# Side-Chain Recognition Between a Minibinder and a Phage-Family Integrase

The target was a site-specific recombinase of the phage integrase family, from Burkholderiaceae, and the sequence used may represent a single domain. Its binding site spanned several helices and adjoining loops, where aliphatic and aromatic side chains lay among charged ones.

Target sequence: MILAAGAVARQPHLRNFVRLALSTGCRKNELLALEWHRVDFERSLFRLECEHTKNGKRRLVPLNSGALLALRDQRDWVARHCAGSEWVFASSSGRRVGNLQKGFVAACARAGIENFRIHDLRHTFASWLVMEGVSLYVVKDLLGHSSITVAERYAHLSPDHGREAVQKLLPL

The binder was a 64-residue design that met this site with two helices.

Starting sequence: SILKRFLRRARRRYRKQLRIWRENRASGEATEKSDEFFRRLSAGFRLAFIILEELVRKEEEAEQ

All structures and outcomes described here were computed predictions, and none was measured. Each mutant was built on the template, the best design up to that point, and compared with it.

## 1. F45N + R46I

Binder Phe45 rested against target Trp128, while binder Arg46 touched target Ile113 and hydrogen-bonded to the Ala111 backbone. In terms of predicted binding, the pair was an improvement, and it became the template.

Asn45 added a hydrogen bond to Trp128, and Ile46 stayed against Ile113. A polar partner may have suited the tryptophan's indole, although neither replacement was tested alone.

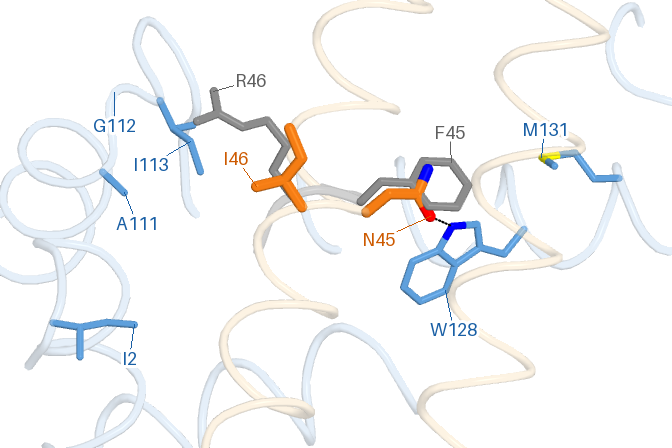
F45N + R46I near target Trp128 and Ile113, with old side chains gray, new ones orange and target residues blue. Throughout, dashed lines are the polar contacts of just the one model drawn; the text follows the consensus of the predictions, so the two can differ.

## 2. L47E + L55S

Binder Leu47 lay against target Phe104 and Phe116, and binder Leu55 against target Arg15 and Arg19. What this mutant did to modelled binding was reduce it sharply, and it was set aside.

No reliable bound arrangement emerged. Burying a carboxylate among aromatic rings was probably costly, and serine offered less packing surface than leucine.

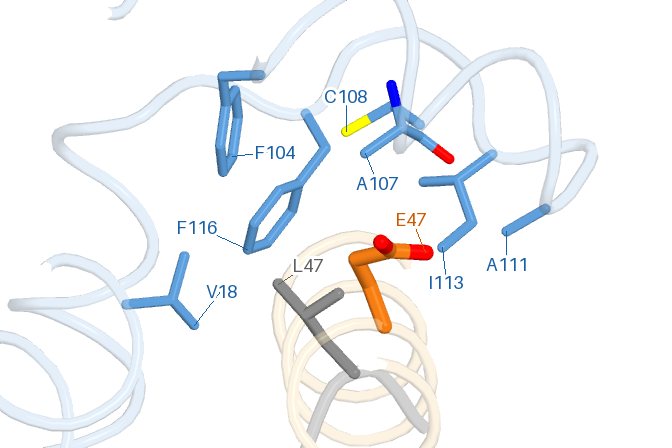
L47E with target Val18, Phe104, Ile113 and Phe116.

## 3. I2L + R13Q

On the binder's first helix, Ile2 grazed target Leu69 and Arg13 leaned on target Trp128. With both replacements in place, predicted binding fell, so the template stood.

Leu2 remained peripheral, while Gln13 kept the tryptophan contact and hydrogen-bonded to target Glu132. Contacts elsewhere were both gained and lost, leaving no clear explanation.

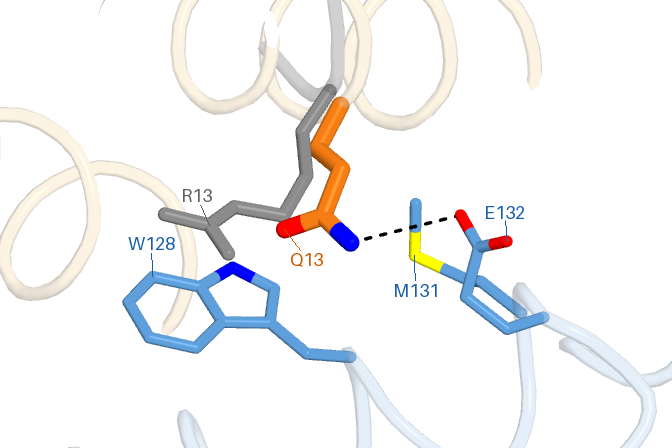
R13Q beside target Trp128, Met131 and Glu132.

## 4. F38R + R40N

Binder Phe38 covered target His156 and Leu157, and binder Arg40 formed a salt bridge with target Asp120, close to Arg117. The thing to know about this pair is that it greatly weakened the computed interaction. It was not kept.

The binder could not be placed with confidence. Removing an aromatic contact and an ion pair together was the likely cause.

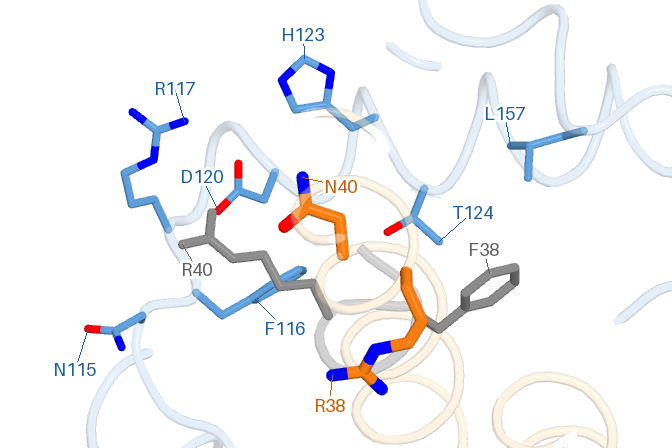
F38R + R40N with target Arg117, Asp120 and Leu157.

## 5. F38Y + I51Q

Binder Phe38 met target His156 and Leu157, while binder Ile51 sat among target Arg15, Val18 and Arg19. Put simply, this mutant was predicted to stick far less tightly, and it was dropped.

Tyr38 hydrogen-bonded to His156 but left Leu157, and Gln51 hydrogen-bonded to Arg19 but left Arg15 and Val18. The new bonds apparently did not repay the lost nonpolar packing.

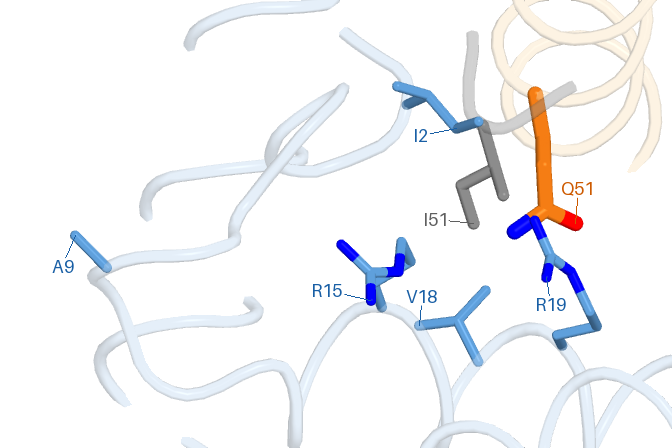
I51Q among target Arg15, Val18 and Arg19.

## 6. L3Y + K58E

Binder Leu3 only brushed target Leu69, and binder Lys58 held its positive charge near target Arg15. For expected binding, the pair was a step forward, and it became the new template.

Tyr3 settled against Leu69 and hydrogen-bonded to target Arg19, while Glu58 formed a salt bridge with Arg15. Turning repulsion into attraction plausibly helped, though the tyrosine might also have contributed.

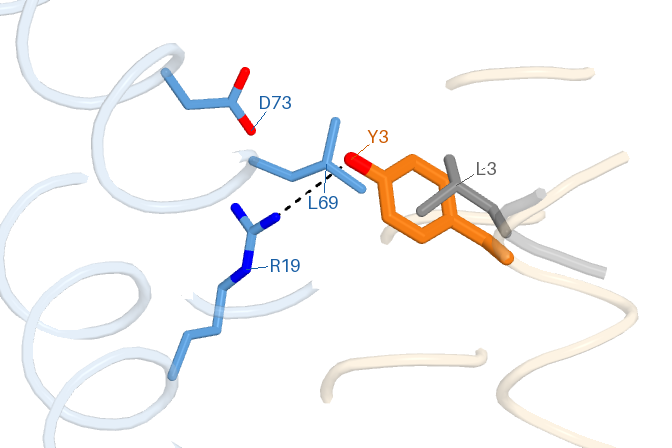
L3Y beside target Arg19, Leu69 and Asp73.

## 7. A43Y + I50V

Binder Ala43 touched target Phe116, and binder Ile50 touched target Ala4 and Ala111. The mutant did essentially nothing to predicted binding, and the template was retained.

Tyr43 reached target Ile113 as well as Phe116, while Val50 moved to target Ala5. Binder Glu54 lost hydrogen bonds to the target backbone, so gains and losses may have cancelled.

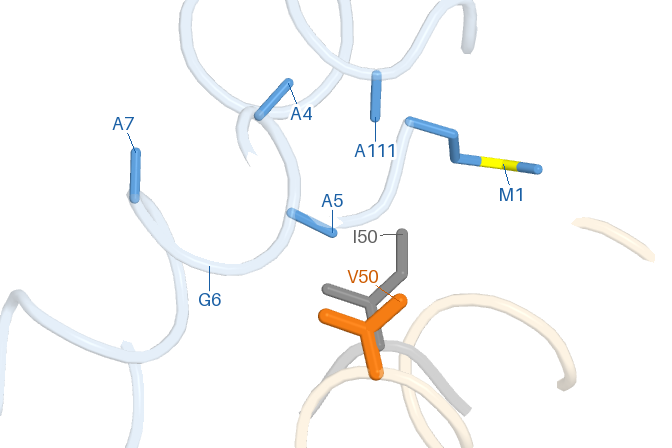
I50V near target Ala4, Ala5 and Ala111.

## 8. F6K + L47I

Binder Phe6 lay over target Gly66 and Leu69, and binder Leu47 occupied a pocket lined by target Val18, Phe104 and Ile113. With these replacements, modelled binding stayed level, and neither was carried forward.

Lys6 hydrogen-bonded to target Ser65, and Ile47 nestled against target Ile113 and Phe116. The pocket seemed to accept another hydrophobic side chain of the same size.

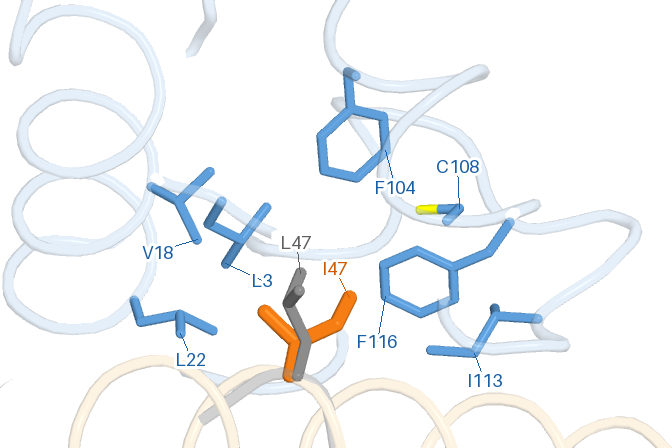
L47I with target Val18, Phe104, Ile113 and Phe116.

## 9. L47T + L55Y

Binder Leu47 sat in the same pocket, and binder Leu55 lay along target Arg15 and Arg19. This pair weakened the predicted interaction severely and was discarded.

Tyr55 hydrogen-bonded to target Arg15, Asn16 and Arg19, but Thr47 scarcely reached the pocket walls. A smaller, more polar residue probably left the pocket underfilled, although a cost from the tyrosine could not be excluded.

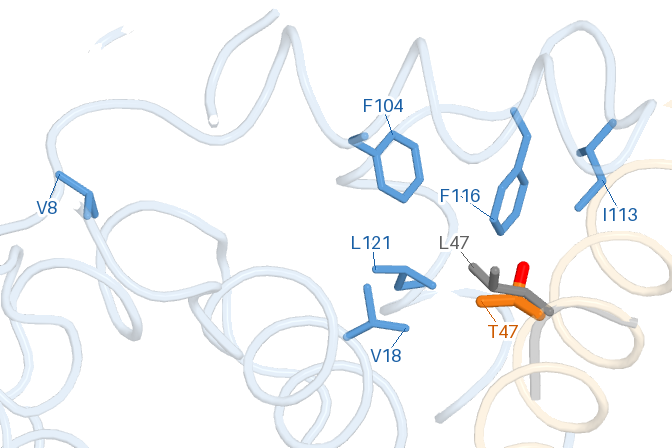
L47T with target Val18, Ile113 and Phe116.

## 10. Q17I + L47K

Binder Gln17 rested on target Met131, and binder Leu47 on target Val18, Phe104 and Ile113. In short, the mutant was expected to hold the target much less tightly, and the template remained.

Ile17 kept the methionine contact. Lys47 hydrogen-bonded to the backbone of target Glu114 and Asn115, and the binder shifted, losing contacts made by its Tyr3 and Phe6. The pocket appeared to disfavor charge of either sign.

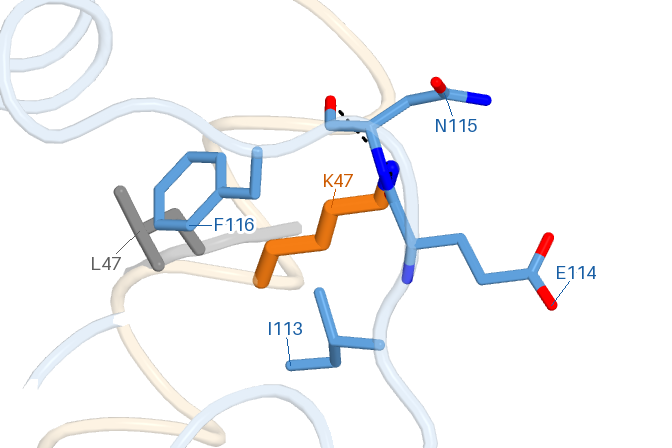
L47K near target Ile113, Glu114, Asn115 and Phe116, with the old binder overlaid on the new pose.

## 11. F6I + G44L

Binder Phe6 contacted target Gly66 and Leu69, while binder Gly44 lay just within reach of target Phe116, Thr124 and Trp128. In terms of computed binding, the pair was a large step backward and was not adopted.

Ile6 made no lasting contact. Leu44 pressed against target Phe116, Leu121 and Thr124, but its binder neighbors Ala43, Asn45 and Ile46 all lost interactions. Its bulk may have propped the helix away from the target.

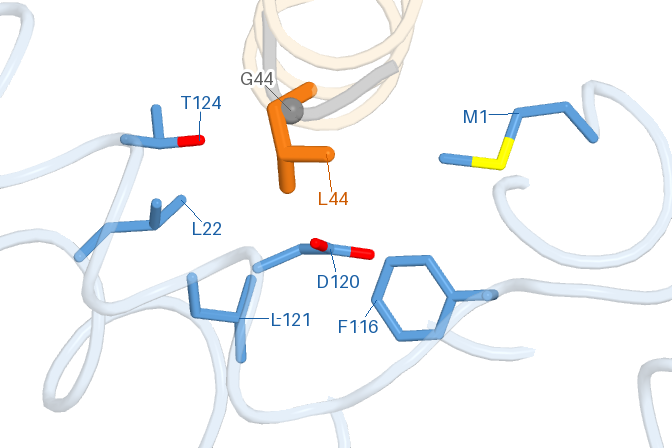
G44L facing target Phe116, Leu121 and Thr124.

## 12. Y3L + K4R

Binder Tyr3 engaged target Arg19 and Leu69, whereas binder Lys4 had no regular partner. The effect on predicted binding was essentially nil, so the template was unchanged.

Neither Leu3 nor Arg4 held a target contact. The tyrosine thus seemed dispensable, which pointed to K58E as the likelier source of the gain in mutant 6.

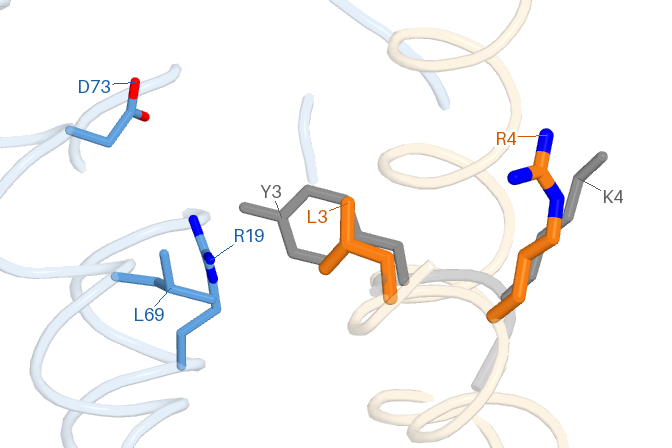
Y3L + K4R with target Arg19, Leu69 and Asp73.

## 13. R40A + L47I

Binder Arg40 paired with target Asp120, and binder Leu47 filled the hydrophobic pocket. With the two replacements in place, expected binding fell, and the mutant was set aside.

Ile47 still met target Phe104, Ile113 and Phe116, while Ala40 merely grazed Phe116. Because L47I had been tolerated in mutant 8, the missing salt bridge was the more probable cause.

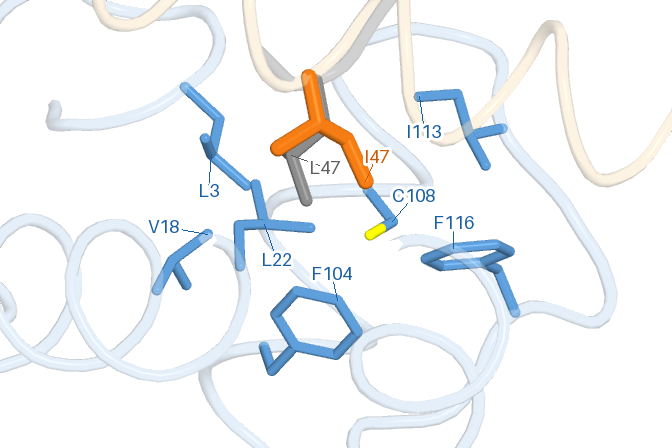
L47I among target Phe104, Ile113 and Phe116.

## 14. L41F + A48L

Binder Leu41 touched target Thr124 and Ser127, and binder Ala48 abutted target Trp128. The point about this pair is that it weakened the modelled interaction, leaving the template in place.

Phe41 left Thr124 and met target Ser127, Trp128 and Met131, while Leu48 stayed on Trp128. Binder Lys16 lost its hold on Met131, which suggested crowding by the larger side chains.

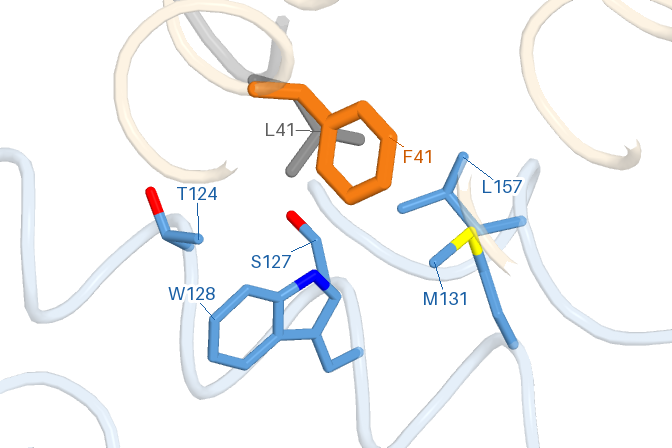
L41F near target Thr124, Ser127, Trp128 and Met131.

## 15. I46R + F49I

Binder Ile46 lay against target Ile113, and binder Phe49 had no persistent target contact. Put simply, the mutant was predicted to stick more tightly, and it became the template.

The restored Arg46 only skimmed Ile113, and Ile49 stayed out of contact. Binder Leu41 gained target Leu157, and binder Leu47 exchanged target Phe104 for Phe116. The replaced residues' own contacts did not explain the gain, which may have been indirect.

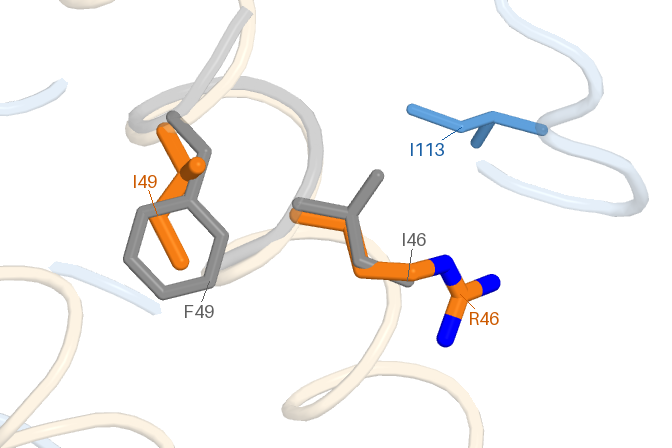
I46R + F49I with target Ile113.

## 16. N45F + E54Y

Binder Asn45 hydrogen-bonded to target Trp128. Binder Glu54 bonded to the backbone of target Ala7, Val8 and Ala9 and paired with Arg15. In predicted binding, the mutant was a step backward and was not retained.

Phe45 lay against target Trp128 and Met131, and Tyr54 against target Ala9, Arg10 and Arg15. Aromatic packing apparently could not make up for the lost polar interactions.

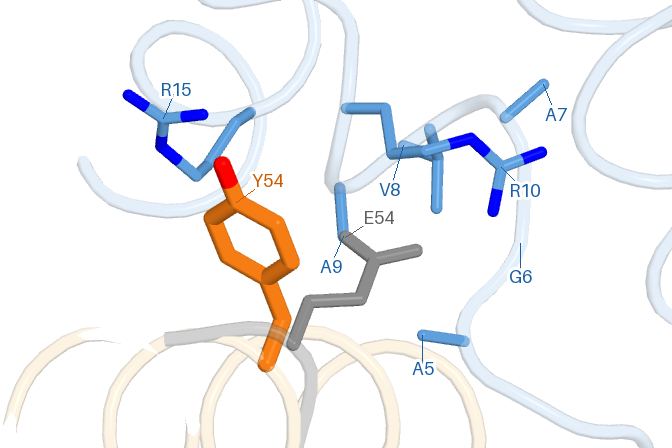
E54Y beside target Ala7, Val8, Ala9, Arg10 and Arg15.

## What the target wanted from a binder

The best design was mutant 15, which differed from the start by L3Y + F45N + F49I + K58E. It was predicted to bind far better, through a confidently modelled interface.

Final sequence: SIYKRFLRRARRRYRKQLRIWRENRASGEATEKSDEFFRRLSAGNRLAIIILEELVREEEEAEQ

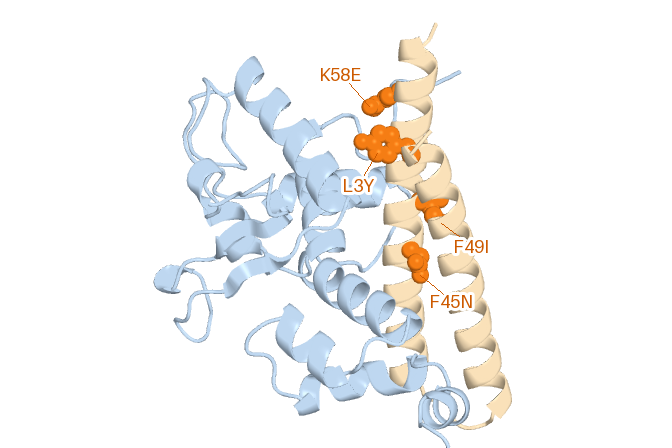
The final complex, with the target pale blue, the binder pale orange and side chains that differ from the start as orange spheres.

The predictions favored an interface carried mainly by the binder's second helix, although paired replacements made each assignment an inference. Binder position 47 called for leucine or isoleucine in the pocket around target Ile113 and Phe116. Nonpolar packing was also preferred from binder Phe38 onto target Leu157 and from binder Ile51 onto target Val18. Where the helix passed target Thr124 and Trp128, the binder's Leu41, Gly44 and Ala48 fared better than combinations with larger residues.

Around this core, the predictions favored matched polar groups: binder Arg40 with target Asp120, binder Asn45 with target Trp128, and binder Glu54 and Glu58 with target Arg15, with Glu54 also bonding to the nearby loop backbone. Binder positions 3, 6, 43 and 50 tolerated some variation. The changes to avoid, by these predictions, were a charged or small polar residue at binder position 47, added bulk at 44, loss of the salt bridge at 40, and hydrogen bonds gained at the expense of hydrophobic packing.